Biochemist: Which surface of the target does this nanobody cover? The target is a head-tail adaptor protein from Bacteroidales.

Target sequence: MRAGLLTETIKIQKPVAVETKYSGKVTEYKDFITTKASVLHLSGSRRVSAGEIINDYSVRFVIRYYHKVTADMIIIHAGVKYRIHDINPEKSKQSLTITAEVINE

Starting nanobody: EVQLVESGGGVVQPGGSLRLSCAASGFSVSTNSLYWYRQAAGIERELIASISTKDYTNYVDSVKGRFTISRDNSENTMYLQMNSLRAEDTGLYYCAALLARRGVVRMYWGQGTLVTVSS

Folding the sequences together gives this model.
């Protein structure tokens, strides 16, 4: 893993077990890891579906390996929030490649 | 306002099939990421399948090739087709949606539907 390619700062947030989760309705998120990443914007569009404007941005984040990063976490980069679609560890390079998509309101 | 209601669980023999449904209200399934989780007795909920707003799907290894996540935008409903069921697939199955409202990200959950695989 070449650390000099990890120039952007991201926050990774994990889901939190709160009392509202025990009512079966909602999970919230708290900060877990702040780290450097390389960021590659893969594809994106603005489209209309069911009368809504949707941003379909997909992003690849490459970070140093953290064995506790899981697909139920979210990423914040430059104020934009992303769901994790896929996590691909490459232990020989000591890296994680995370494919993520913008969370629309 | 946001609700997710699972259905379609039941008892099935190994090798059998079930189709789970997740009816959504208060948001559109076409514009949001959707998830299936399962929970076996005594362990934490496990993410097993997801579908993106572009219909990109992802699955944990234990269900790849056997389970298929999909959605029907006209019925505002997500599905999980489960084939070649095994005893280890027994558990409570939850659908979930990840929404951002006023800048706050939350995962919204259904109540769960029980799947039992036994001979």

Structural biologist: It covers several strands and neighbouring loops, including target residues K25 to Y29, I74, K81, R83, H85 and I103. Numbering is sequential along each chain, with no antibody scheme. All structures and mutation effects here are computed predictions, not measurements.

Biochemist: What happens when the binder gets Y35S and R102G?

Structural biologist: This mutant is predicted to bind better, and both mutations are kept. Binder position 35 loses its hydrogen bond and packing with target R83, while 102 still only grazes target E105. Binder T31 and A100 gain backbone hydrogen bonds to target N104, which may outweigh the loss.

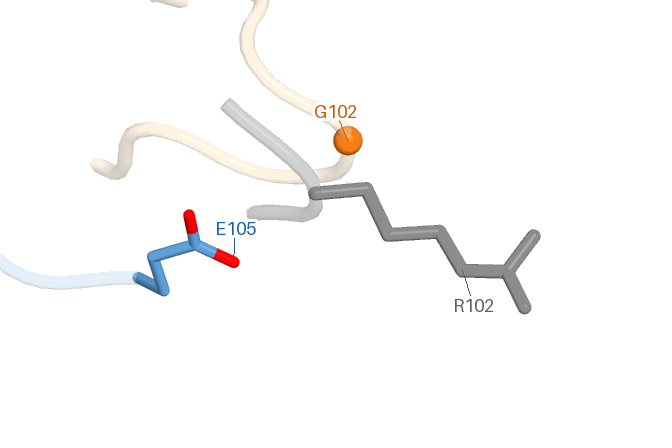
R102G is shown near target E105, with the old side chain gray, the new one orange and target residues blue. Each close-up shows one of several predicted models, with close polar atoms joined by dashes; only those that persist from model to model count as bonds in the text.

Biochemist: And adding L98M and M107L?

Structural biologist: The ranking hardly changes, so neither is kept. Binder M98 trades target Y29 for I74, while binder L107 keeps its backbone bond to target T27 and adds packing against T27 and Y29. Binder N58 loses its hydrogen bond to target H85, so gains and losses may cancel.

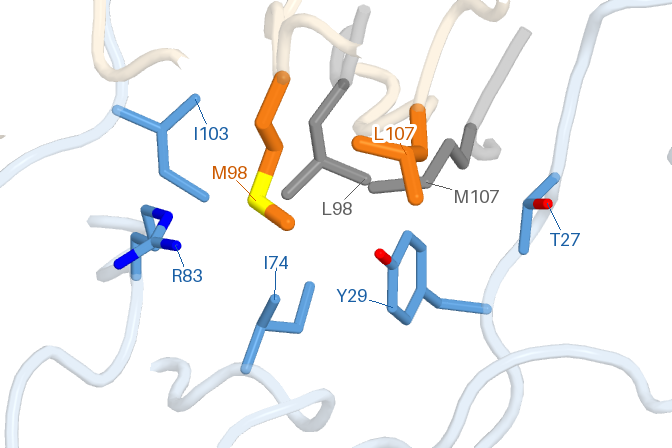
L98M and M107L are shown with target T27, Y29, I74, R83 and I103.

Biochemist: How about Y56F, N58S and A100G?

Structural biologist: The modelled interaction gets weaker. The shorter binder S58 loses the hydrogen bond to target H85. Binder G100 retains the backbone bond to target N104 but has no side chain to rest against target I103. Either loss could matter.

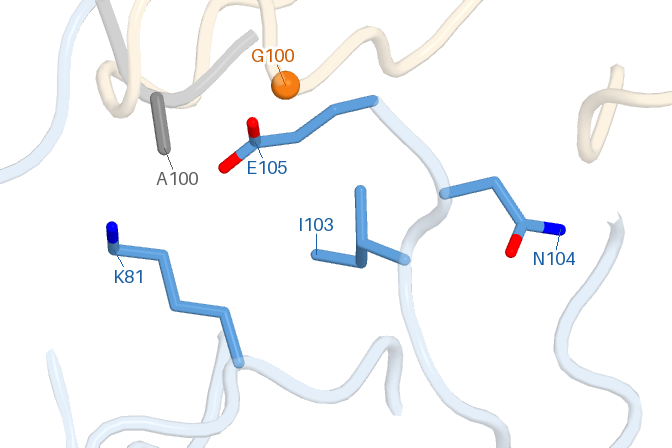
A100G is shown with target K81, I103, N104 and E105.

Biochemist: What does S52N with L98M do?

Structural biologist: It ranks higher and becomes the best design so far. Binder N52 only brushes target E101, and the flexible M98 again exchanges target Y29 for I74, keeping R83 and I103. Since L98M also appeared in a neutral pair, methionine alone cannot take the credit.

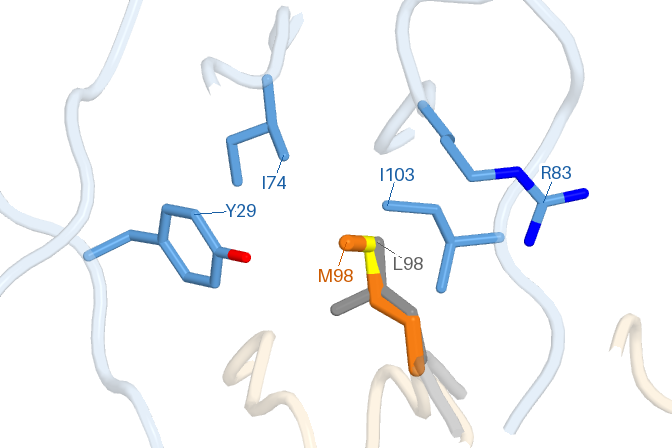
L98M is shown among target Y29, I74, R83 and I103.

Biochemist: From there, what about L99F and G103P?

Structural biologist: The predicted effect is negative. The pose shifts, binder F99 finds no lasting contact, and P103 loses glycine's backbone bond to target K81, though binder G102 picks one up. Proline may restrict the loop unfavorably.

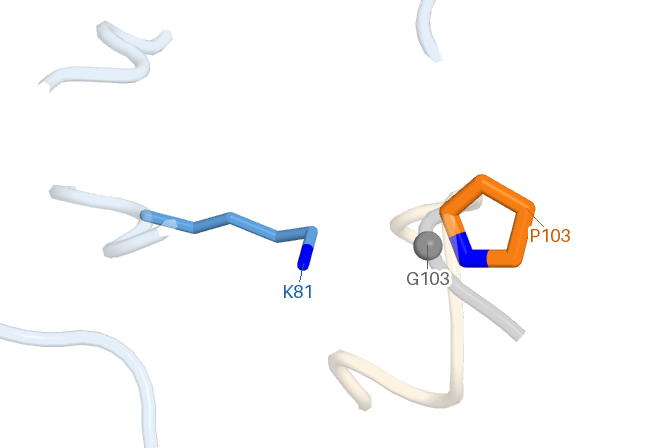
G103P is shown beside target K81.

Biochemist: And A100L, V105I and M107L together?

Structural biologist: That mutant is predicted to bind worse. Binder L100 lies against target K81, I103, N104 and E105, but the pose moves and binder I105 loses target I103. Backbone hydrogen bonds to target N104 and K81 also disappear, perhaps costing more than the added packing returns.

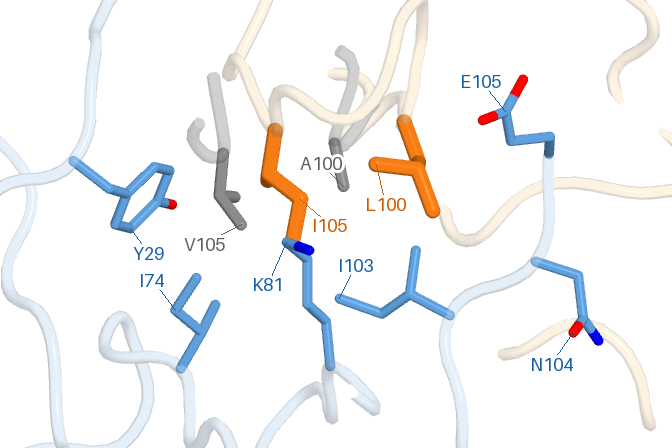
V105I and A100L are shown with target Y29, I74, K81, I103, N104 and E105.

Biochemist: What comes of Y56F with G103A?

Structural biologist: Predicted binding is about the same, and the best design so far stays. Neither ring at binder position 56 holds a steady contact. The backbone bond to target K81 passes from binder position 103 to G102, which may compensate.

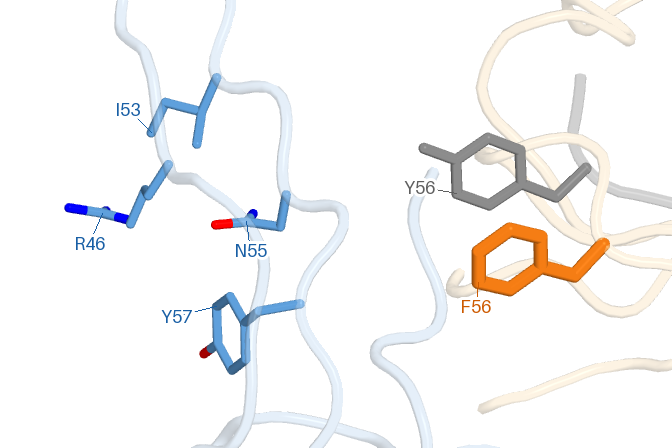
Y56F is shown with target R46, I53, N55 and Y57.

Biochemist: How does K54L with V105I fare?

Structural biologist: It ranks far lower. No reliable pose emerges, so new contacts cannot explain why. Beforehand, binder K54 had no steady partner, while V105 nestled against target Y29, I74, K81 and I103.

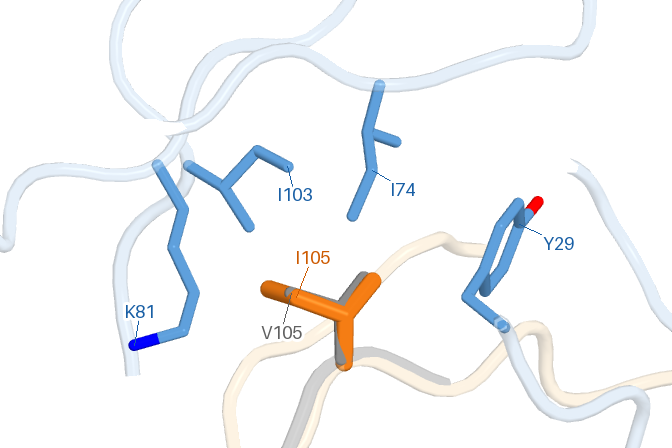
V105I is shown with target Y29, I74, K81 and I103.

Biochemist: What about T53Y and R106S?

Structural biologist: Together they weaken the modelled interaction. Binder R106 formed a salt bridge with target E28, which a short, neutral serine cannot replace. Binder Y53 merely skims target Y57. The lost charge pair is a plausible cause, though it isn't isolated.

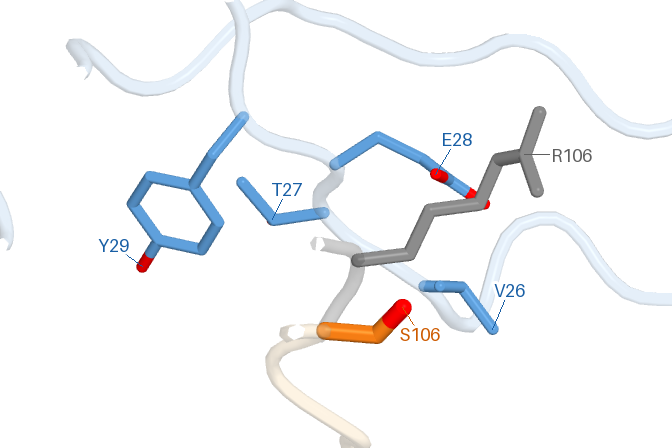
R106S is shown along target V26, T27, E28 and Y29.

Biochemist: And A100I with R106T?

Structural biologist: The predicted effect is roughly neutral, so neither carries forward. The salt bridge goes again, but binder T106 rests on target V26, and binder I100 on target K81, I103 and E105. Binder S35 and Y37 also gain hydrogen bonds to target R83. Other contacts can apparently offset losing the bridge.

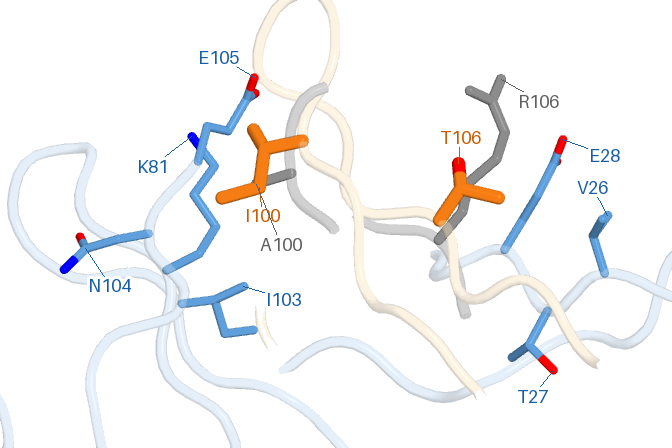
A100I and R106T are shown with target V26, E28, K81, I103 and E105.

Biochemist: What do M98F and R106K do?

Structural biologist: The mutant is predicted to bind far worse. Binder K106 preserves the salt bridge with target E28, and binder F98 adds contact with target Y29. However, the pose shifts and binder A100 loses its hold on target I103 and N104. The rigid ring may be displacing the loop.

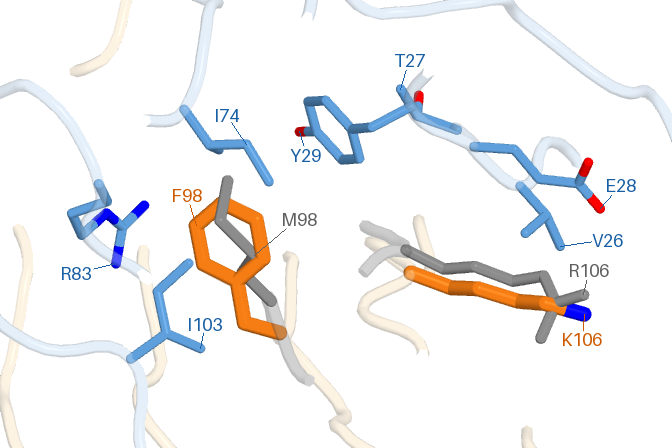
M98F and R106K are shown with target V26, E28, Y29, I74, R83 and I103.

Biochemist: How about V105L with M107L?

Structural biologist: The modelled interaction gets much weaker. Binder L107 keeps the backbone bond to target T27, but binder L105 loses target K81. As the pose changes, binder A100 again lets go of target I103 and N104. Leucine may fit this hydrophobic patch less well than compact valine.

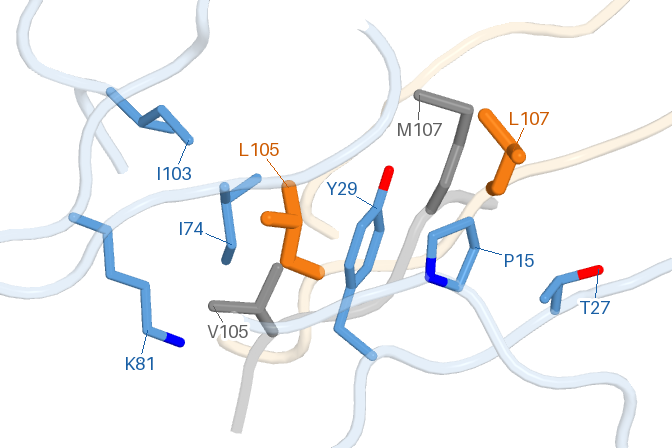
V105L and M107L are shown with target P15, T27, Y29, I74, K81 and I103.

Biochemist: And Y56H with Y108G?

Structural biologist: The predicted effect is strongly negative. Glycine removes the binder ring that covered target V26, and binder H56 only grazes target H85 and D86. In the altered pose, binder M98 loses target R83 and I103, and new contacts with target D72 apparently don't compensate.

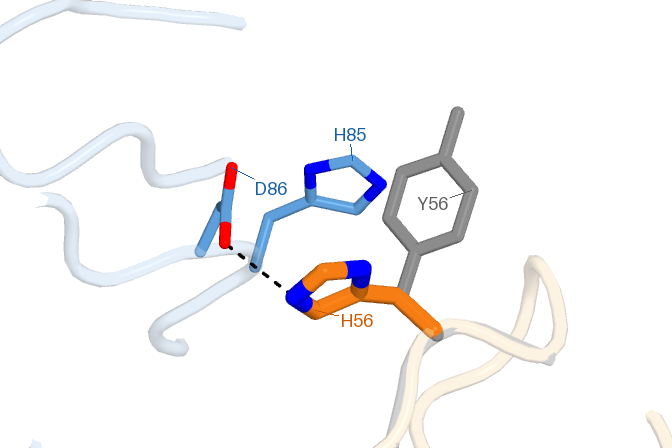
Y56H is shown near target H85 and D86, with the old binder laid onto the new pose.

Biochemist: What happens with K54V, M98F and M107L?

Structural biologist: This combination ranks lower. Binder V54 meets target Y57 and binder F98 reaches target Y29, but binder A100 loses its packing with target I103 and its backbone bond to N104. Both mutants containing F98 share that loss, which casts suspicion on the ring.

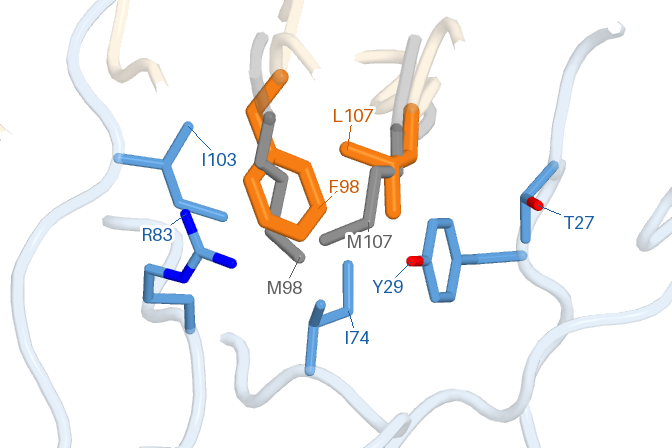
M98F and M107L are shown with target T27, Y29, I74, R83 and I103.

Biochemist: What about S35Y, N52S and A100L?

Structural biologist: The modelled interaction gets stronger, and all three are kept. In a shifted pose, binder Y35 hydrogen-bonds to the backbone of target A71 and joins binder Y37 and L47 against target D72. Binder S52 hydrogen-bonds to target H85, and binder L100 trades alanine's backbone bond for packing across target I103, N104 and E105. A100L also appeared in a lower-ranked mutant, so its value probably depends on the accompanying residues.

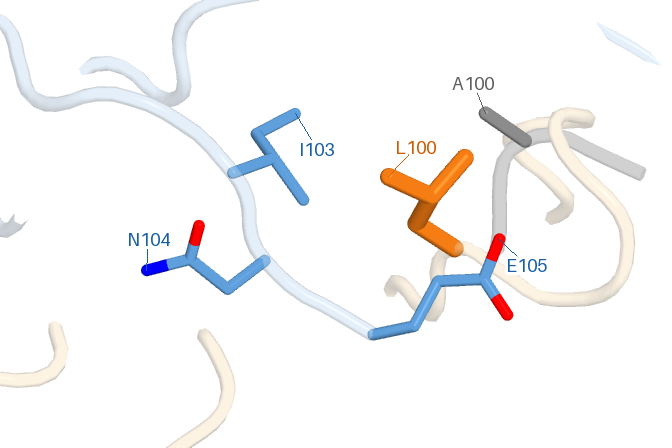
A100L is shown against target I103, N104 and E105.

Biochemist: And T53I with V104L on that design?

Structural biologist: It is predicted to bind much worse. Binder T53 lay against target R83 and hydrogen-bonded to E101, whereas isoleucine lacks the hydroxyl and sits on target D56. Binder L104 has no steady partner. The pose moves, taking binder Y35 from target A71 and D72 to R83, so threonine may have helped hold the orientation.

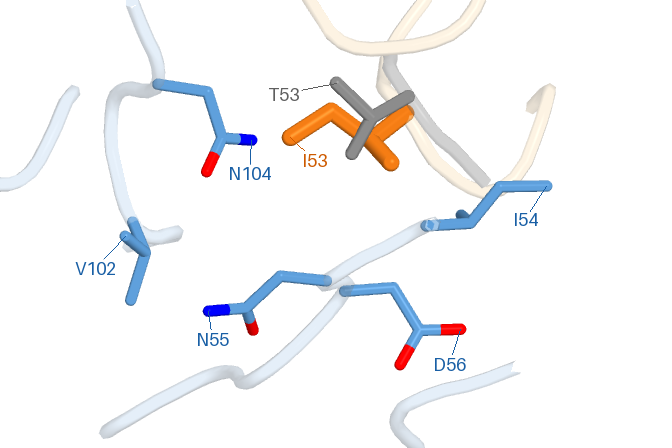
T53I is shown with target I54, N55, D56, V102 and N104, with the old binder laid onto the new pose.

Biochemist: Which design ranks highest overall?

Structural biologist: The one produced by S35Y, N52S and A100L: EVQLVESGGGVVQPGGSLRLSCAASGFSVSTNSLYWYRQAAGIERELIASISTKDYTNYVDSVKGRFTISRDNSENTMYLQMNSLRAEDTGLYYCAAMLLRGGVVRMYWGQGTLVTVSS

Binder positions 35 and 52 are back to their starting residues, leaving L98M, A100L and R102G as the net mutations. It is predicted to bind far better than the start, with a confidently modelled interface.

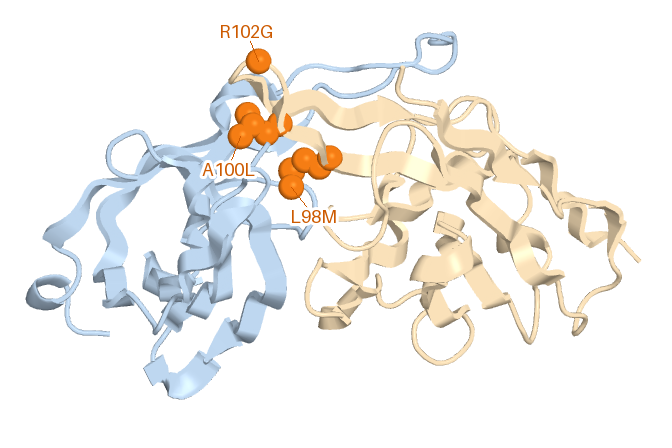
The final complex is shown with the target pale blue, the binder pale orange and side chains that differ from the start as orange spheres.

Biochemist: So what does this target want from a binder?

Structural biologist: The predictions favor a CDR3 with well-fitted hydrophobic side chains: flexible M98 and compact V105 against target Y29 and I74, and L100 along target I103 to E105. Binder glycines 102 and 103 offer backbone bonds to target E105, with 103 also reaching K81. Binder M107 and W109 pair with the target backbone at T27 and K25, binder Y108 covers target V26, and binder R106 meets the charge of target E28, though that bridge seems replaceable.

Polar groups are favored alongside: binder Y35 and Y37 at target A71 and D72, binder S52 and N58 at target H85, and binder T53 and K54 at target E101. Because mutations came in groups, the cautions are tentative, but the predictions disfavor binders with phenylalanine at 98, proline at 103, larger side chains at 105, glycine at 108, or bulky replacements for T53.